# Changes to a minibinder against a DUF1836 domain-containing protein

The target is a DUF1836 domain-containing protein from Eubacteriales.

Target sequence: MGDKKTGMAAWAAAAEGYALPAWEQLPGIPLYMDQVTMVTGEALALFERDEKQSLLTSSMVNNYVKNGVVEHPVHKKYMREHLVKLMMTSLLKQVLSIQDISVLFSGGETAEQLYAAFAAAQDSALHETAALLQDETDETQLRALALRLAAEANARRTVSERILMALSEDAESGSKERKSAEKSKKQSKSEA

Starting binder: SEIKYIEEAYNELVELAKKGLSTEELKDRFSTYIAIFSYFLKRNKDSPDYEEYKKKLEEFKKIQ

In silico complex, binder last:
């Protein structure tokens, strides 16, 4: 238990000092795939369960592009816009489906705007949650804390999903209304 | 430490040169690595390895 508490305390201290890189701090020139995973690996290391399990691999990058969550690279190179969406997707896929992440990204905000909002929310939530570890040294209390945080995470995920479902349904309803209006217009023309 | 990334980049550039990648493509990758390592330097200014990393980065820049 002592060694485990020492490692947990070190992680908690790192978490309290952690911030996602600001948009302006990110490399300003386009990156090749291995460079993308190098930059994201450094940036997201705090969130990885262990050193051997990267949150973003080249295979995952290809999948996210194929699924349309992230735009295609240009001449095999990824810009800051790609980089921040890859970072956001890597973290969000732990709690949301790819389809829900796509809805989240489809609101008209730029990648920079989305990332600024995401980073602020993620950094704040991480700092508040990690601070709870400073007050707990007892194993029974730590188990209770872990249970509480897991339940709270599930509730927050559930509400987020409900919002994204509603936003997706509104988009589908608007599309069906346009198709219905077009069908009615064509029908009126043929009757005249 | 972040020094491992500089070593990995050097080894990758050597291997690509052996495979016949054009000088233009090698220069492009080299420039991009410098941007990444400058970014890592700024993010890790409080690291115990900061001065060694900075020295390694300056050595890396001279390869061209």
């Amino acid at each position: 238990m002592g060694d485990k508490k020492t490692g947990m305390a070190a992680w908690a201290a790192a978490a309290e000092g952690y911030a996602l890189p600001a948009w302006e701090q990110l490399p300003g020139i386009p990156l090749y795939m291995d460079q993308v995973t190098m930059v994201t690996g450094e940036a997201l290391a705090l969130f990885e369960r262990d050193e051997k399990q990267s949150l973003l691999t080249s295979s995952m990058v290809n999948n996210y592009v194929k699924n349309g969550v992230v735009e295609h690279p240009v001449h095999k190179k990824y810009m800051r816009e790609h980089l921040v969406k890859l970072m956001m997707t890597s973290l969000l896929k732990q709690v949301l489906s790819i389809q829900d992440i796509s809805v989240l990204f489809s609101g008209g905000e730029t990648a920079e705007q989305l990332y600024a909002a995401f980073a602020a929310a993620q950094d704040s939530a991480l700092h508040e949650t990690a601070a709870l570890l400073q007050d707990e040294t007892d194993e029974t209390q730590l188990r209770a804390l872990a249970l509480r945080l897991a339940a709270e995470a599930n509730a927050r995920r559930t509400v987020s999903e409900r919002i994204l479902m509603a936003l997706s349904e509104d988009a589908e309803s608007g599309s069906k209304e346009r198709k219905s209006a077009e069908k009615s217009k064509k029908q009126s023309k043929s009757e005249a | 430490s972040e020094i491992k990334y500089i070593e990995e980049a050097y080894n990758e550039l050597v291997e690509l040169a052996k495979k016949g990648l054009s000088t233009e493509e090698l220069k492009d990758r080299f420039s991009t690595y410098i941007a990444i390592f400058s970014y890592f330097l700024k993010r890790n200014k409080d690291s115990p390895d900061y001065e060694e990393y900075k020295k390694k980065l300056e050595e890396f820049k001279k390869i061209q």

All structures and binding effects described here are computed, and none has been measured.

## Ser31 to His

Changing binder Ser31 to His leaves predicted affinity about the same. The serine, in helix 2, only grazes the target's Ile29, and histidine finds no lasting partner. The starting design remains the current lead.

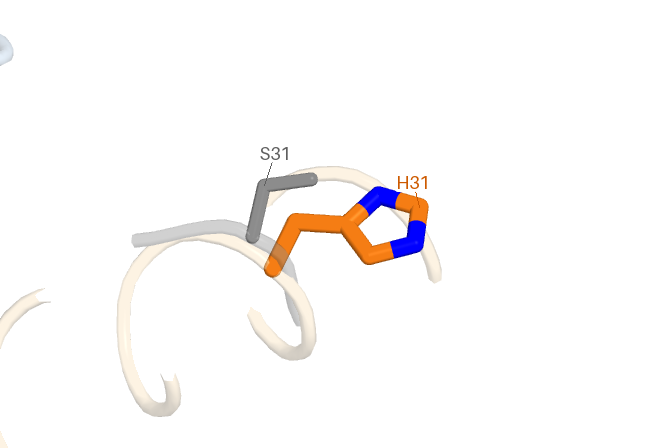
Ser31 to His, with no target residue near enough to draw; close-ups show old side chains in gray, new ones in orange and target residues in blue. Dashes in these pictures mark polar contacts in a single prediction; the text counts only contacts that most of the models share.

## Asp28 to Phe and Thr32 to Ala

Together, Asp28 to Phe and Thr32 to Ala bring a large predicted loss, and the variant cannot be placed reliably on the target. In the current lead, Asp28 hydrogen-bonds to target Tyr32 and forms a salt bridge with Lys77, while binder Thr32 rests against target Ile29, Leu31 and Gln35. Phenylalanine cannot supply those polar interactions and alanine fills less space, so either could be responsible.

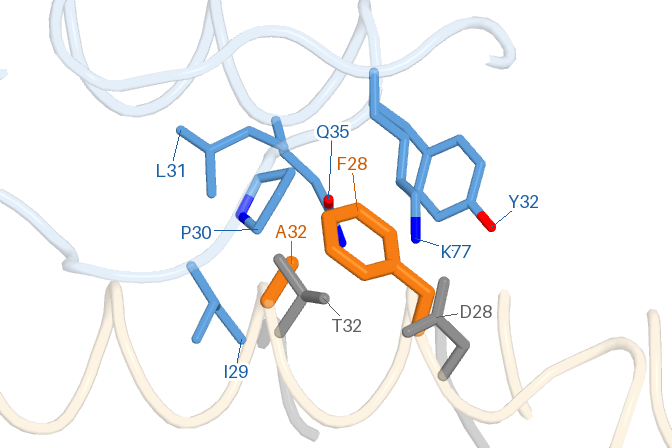
Asp28 to Phe and Thr32 to Ala, overlaid on the earlier pose, near target Ile29, Leu31, Tyr32, Gln35 and Lys77.

## Tyr39 to Lys

Tyr39 to Lys is expected to reduce affinity sharply, and yields no trustworthy pose. The tyrosine, in helix 2, lies against a target loop region at Pro21, Gln25, Leu26 and Pro27. Prolines pack well with aromatic rings, and a flexible, charged lysine is probably a poor substitute.

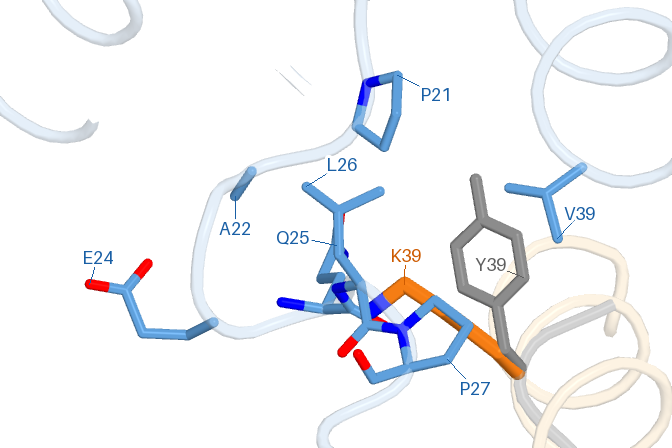
Tyr39 to Lys, overlaid on the earlier pose, near target Pro21, Gln25, Leu26 and Pro27.

## Tyr33 to Thr and Tyr39 to Asn

With Tyr33 to Thr and Tyr39 to Asn, the design ranks far lower. Thr33 trades the ring's packing on target Gln35 and Met38 for a hydrogen bond to Gln35. Asn39 bonds to the target's Gln25 backbone and touches Pro27, but misses Pro21 and Leu26. The new bonds apparently cannot repay the lost aromatic surface, though neither change is isolated.

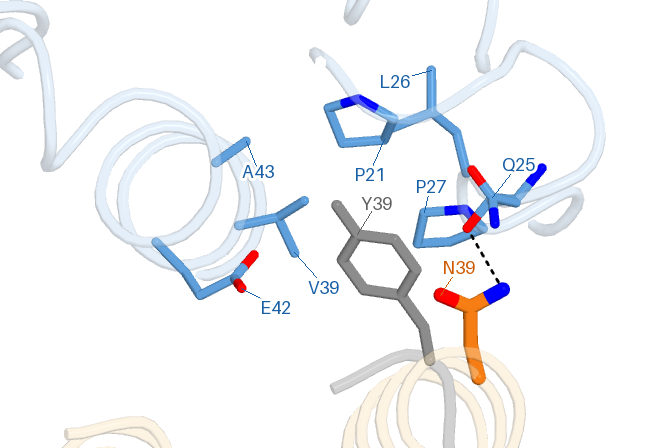
Tyr39 to Asn, near target Pro21, Gln25, Leu26 and Pro27.

## Ile36 to Val

Ile36 to Val gives a predicted gain and becomes the current lead. Valine keeps the same target partners, Leu31, Gln35 and Val39, so being one carbon smaller may let helix 2 settle better. Binder Thr32 gives up packing on Leu31 and Gln35 for a hydrogen bond to Gln35, and Tyr39 now reaches target Val39 and hydrogen-bonds to Glu42.

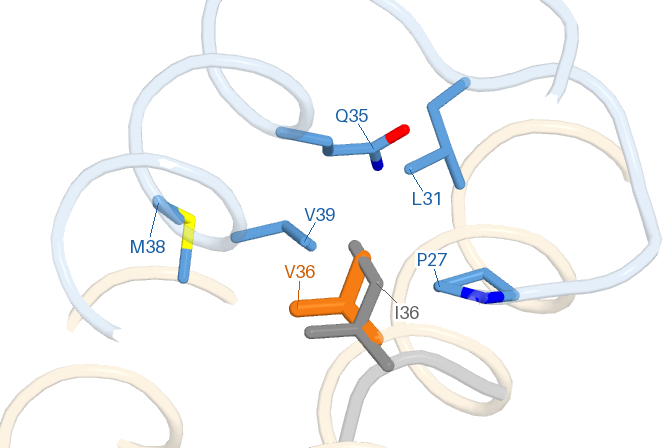
Ile36 to Val, near target Leu31, Gln35, Met38 and Val39.

## Glu2 to Gly and Phe37 to Glu

The predicted effect of Glu2 to Gly with Phe37 to Glu is negative. Glu2 only brushes target Glu42, whereas Phe37 lies against Met38; neither replacement holds a contact, and binder Tyr33 loses a hydrogen bond to target Asp34. A new charge near methionine may be unfavorable, but glycine could also loosen helix 1.

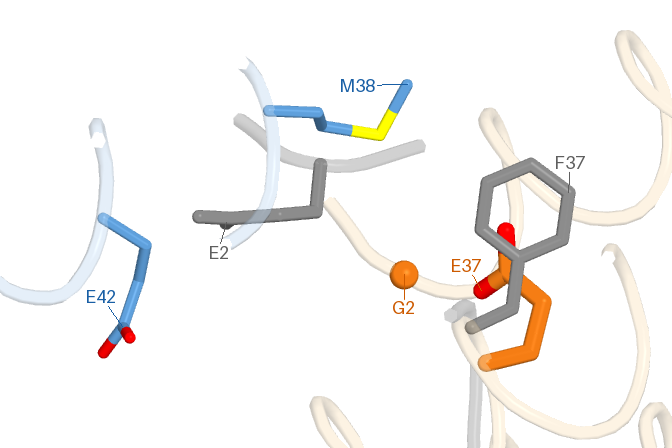
Phe37 to Glu and Glu2 to Gly, with target Met38 and Glu42.

## Tyr5 to Phe

Tyr5 to Phe makes no appreciable difference to predicted affinity. Both rings reach from helix 1 to target Met38, suggesting that the hydroxyl is dispensable. The current lead keeps tyrosine.

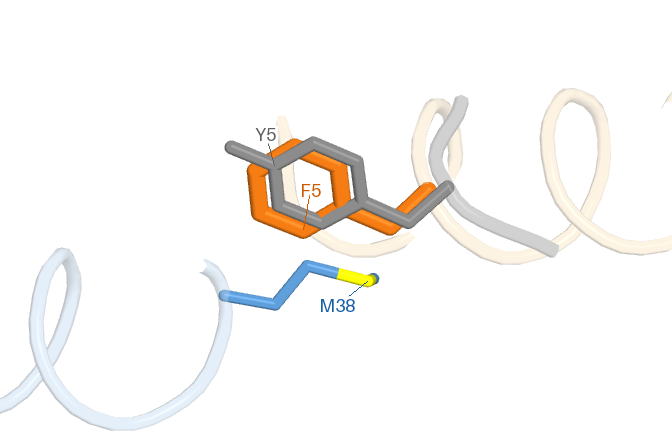
Tyr5 to Phe, beside target Met38.

## Glu24 to Gln

The design ranks about level after Glu24 to Gln. Neither side chain at this helix 2 position engages the target consistently, which probably explains why removing the charge matters little. Glu24 stays.

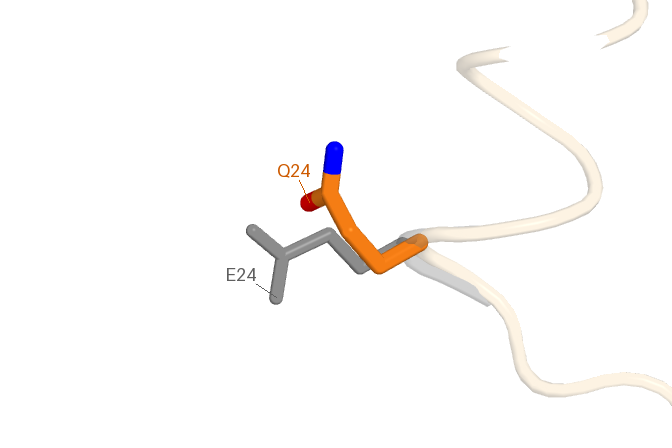
Glu24 to Gln, with no target residue near enough to draw.

## Phe40 to Tyr

For Phe40 to Tyr, the predicted effect is neutral. Tyrosine stays against target Glu42 but leaves Met38, which binder Val36 now touches instead. The added hydroxyl offers no evident benefit, and Phe40 is retained.

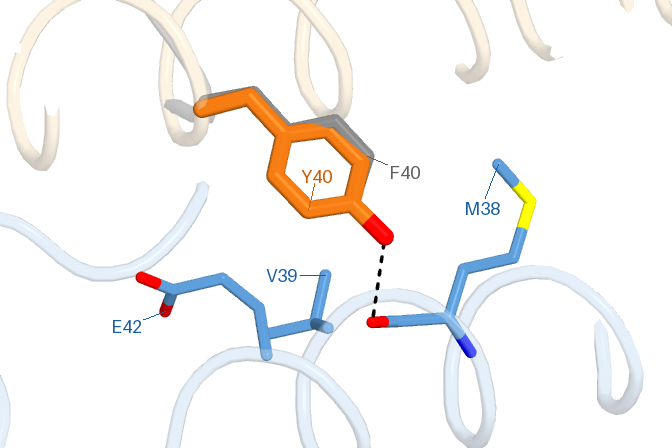
Phe40 to Tyr, near target Met38, Val39 and Glu42.

## Glu2 to Asp

Shortening Glu2 to Asp leaves modelled affinity essentially unchanged, and is not carried forward. The faint contact with target Glu42 disappears, suggesting that this end of helix 1 contributes little directly.

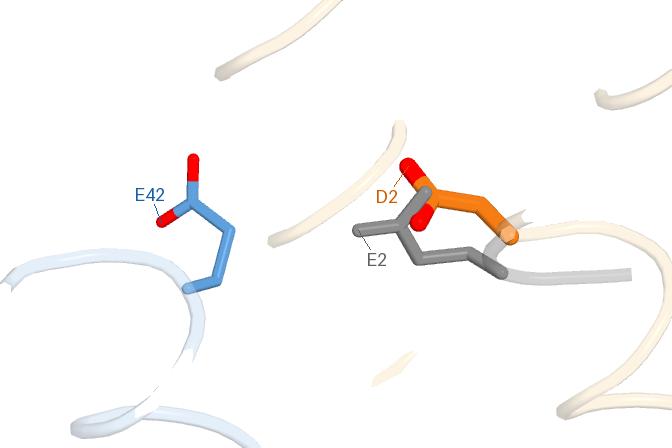
Glu2 to Asp, with target Glu42.

## Arg43 to Phe

A large predicted loss follows Arg43 to Phe. At the end of helix 2, arginine forms a salt bridge with target Glu42, hydrogen-bonds to the Ala19 backbone and leans on Pro21. Phenylalanine touches only Gln25, and binder Tyr39 loses its hold on Glu42. A rigid, nonpolar ring may fit this partly polar edge badly and disturb its neighbor.

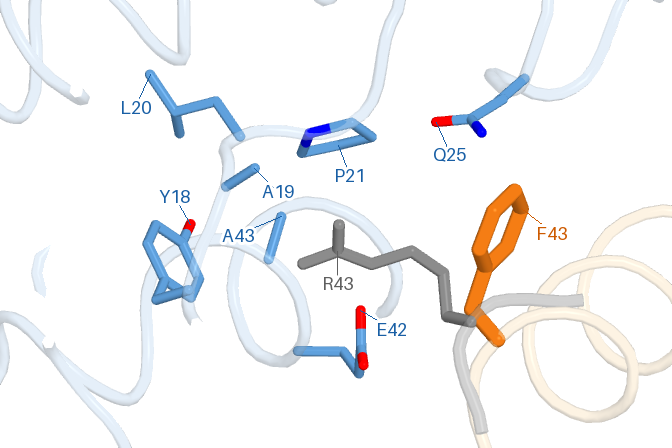
Arg43 to Phe, near target Ala19, Pro21, Gln25 and Glu42.

## Arg29 to Tyr

Arg29 to Tyr ranks alongside the current lead and is not adopted. Both residues lie against target Tyr32. The salt bridge to target Asp34 goes, as do binder Tyr39's contacts with Glu42, but a backbone hydrogen bond to Gln35 appears and binder Tyr33 meets Met38. These exchanges may roughly cancel.

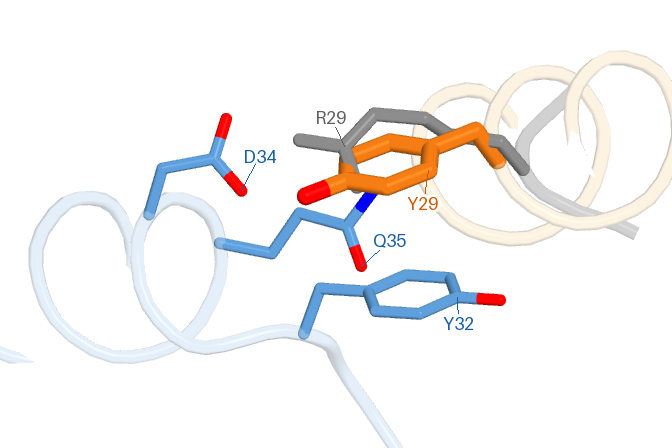
Arg29 to Tyr, near target Tyr32, Asp34 and Gln35.

## Tyr33 to Trp and Phe37 to Leu

Combining Tyr33 to Trp with Phe37 to Leu is expected to enhance affinity, and the pair enters the current lead. Tryptophan gives up tyrosine's hydrogen bond to target Asp34 but covers both Gln35 and Met38, while Leu37 no longer reaches Met38. The larger ring may take over that packing as leucine makes room, although the trial cannot divide the credit.

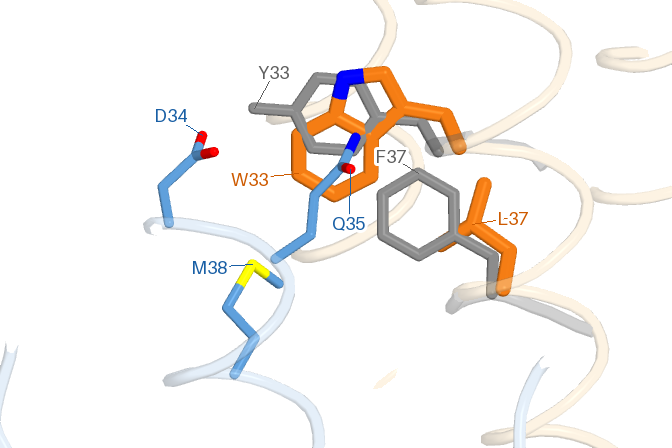
Tyr33 to Trp and Phe37 to Leu, near target Asp34, Gln35 and Met38.

## Tyr5 to Met and Tyr39 to Leu

The predicted effect of Tyr5 to Met with Tyr39 to Leu is strongly negative. Met5 still touches target Met38. Leu39 keeps target Gln25, Pro27 and Val39 but loses Pro21, Leu26 and Glu42. This suggests that position 39 needs a broad ring as well as hydrophobicity, though Met5 may share the blame.

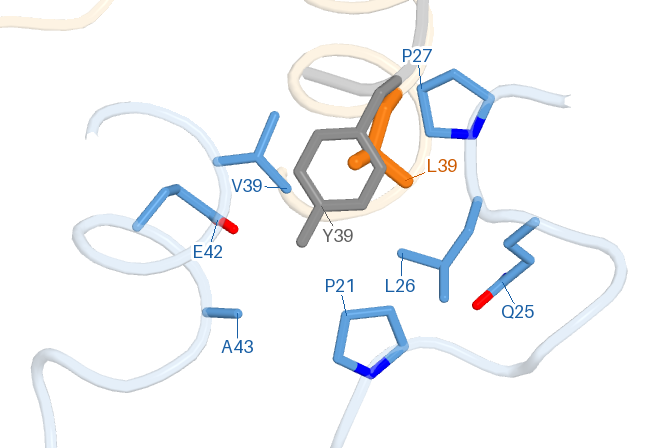
Tyr39 to Leu, near target Pro21, Gln25, Leu26, Pro27, Val39 and Glu42.

## Glu12 to Gln and Arg43 to Glu

Glu12 to Gln and Arg43 to Glu together leave predicted affinity about where it was, and neither is kept. In helix 1, Gln12 replaces a like-charge approach to target Asp34 with a hydrogen bond. Glu43 loses arginine's links to target Ala19 and Glu42, and only skims Pro21 and Gln25. Either Gln12 offsets that loss, or position 43 tolerates a flexible polar residue better than phenylalanine.

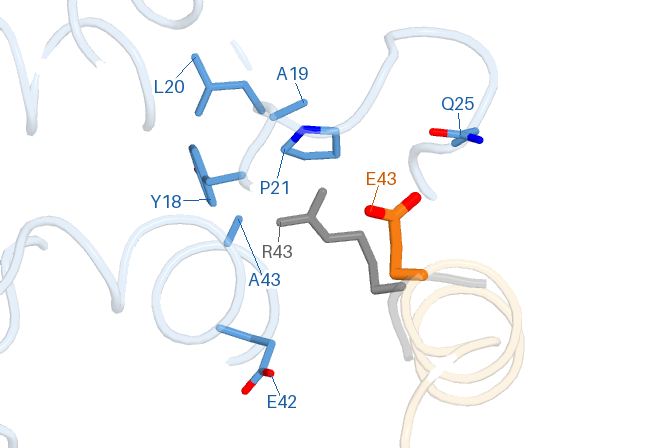
Arg43 to Glu, near target Ala19, Pro21, Gln25 and Glu42.

## Tyr5 to Ser and Arg29 to Tyr

Pairing Tyr5 to Ser with Arg29 to Tyr ranks far lower than the current lead. Ser5 still touches target Met38, and Tyr29 stays against target Tyr32 while turning the Asp34 salt bridge into a hydrogen bond. These contacts do not explain so large a drop. Since Tyr29 alone is neutral in an earlier background, losing the ring at position 5 is the likelier cause.

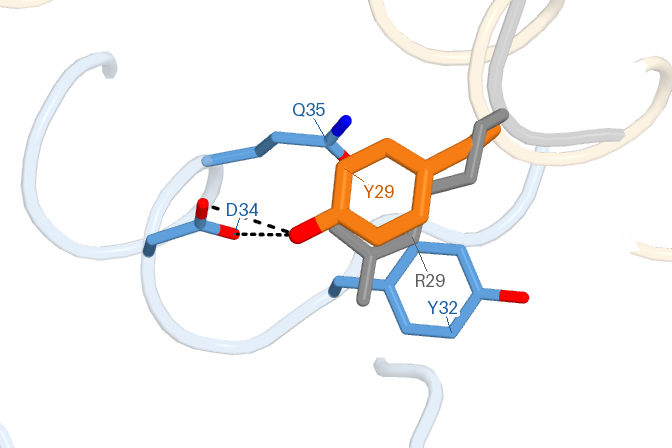
Arg29 to Tyr, near target Tyr32, Asp34 and Gln35.

## Glu7 to Lys

Glu7 to Lys produces a predicted gain and is carried forward. Neither residue at this helix 1 position makes a lasting target contact, while binder Tyr5 leaves Met38 and Tyr39 loses its hydrogen bond to Glu42. The contacts do not account for the gain. Reduced negative charge might suit a target face bearing Asp34 and Glu42, or help position helix 1.

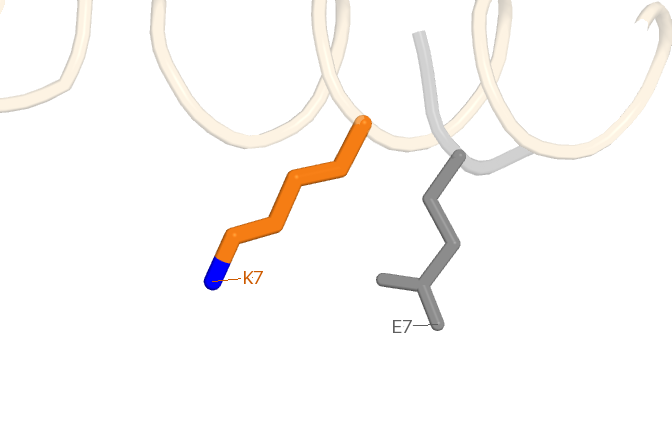
Glu7 to Lys, with the old binder overlaid on the new pose and no target residue near enough to draw.

## The final design

The best design carries Glu7 to Lys, Tyr33 to Trp, Ile36 to Val and Phe37 to Leu. It ranks far higher than the start, and its interface is predicted with confidence.

Final binder: SEIKYIKEAYNELVELAKKGLSTEELKDRFSTWIAVLSYFLKRNKDSPDYEEYKKKLEEFKKIQ

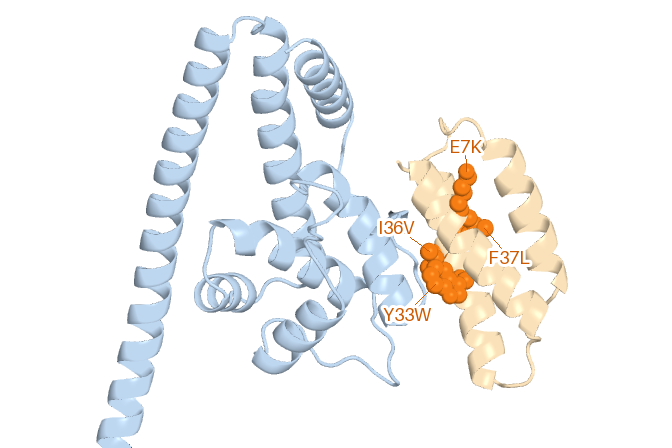
The final complex, with the target in pale blue, the binder in pale orange and side chains that differ from the start as orange spheres.

## What this target wants from a binder

The predictions favor an interface carried by helix 2. Binder Tyr39 covers the target's Pro21, Gln25, Leu26 and Pro27, and every variant that replaces it ranks far lower. Valine is preferred to isoleucine at position 36, against target Leu31, Gln35 and Val39. Around target Met38, the models favor Trp33 paired with Leu37, and accept Phe or Tyr at position 40. An aromatic residue also looks safest at position 5, which finally sits against target Gly41 and Glu42.

Polar contacts flank this packing. The predictions support keeping binder Asp28, facing target Tyr32 and Lys77, together with Thr32, facing Ile29 and Gln35. Arg43 suits target Glu42, although its salt bridge may be replaceable. Lysine is favored at position 7, while the single changes at 2, 24, 29 and 31 make little difference.

The computed results argue against Phe43 and against removing the ring at 39. On the less certain evidence of paired changes, they also discourage small polar residues at 5 or 33 and an acid at 37.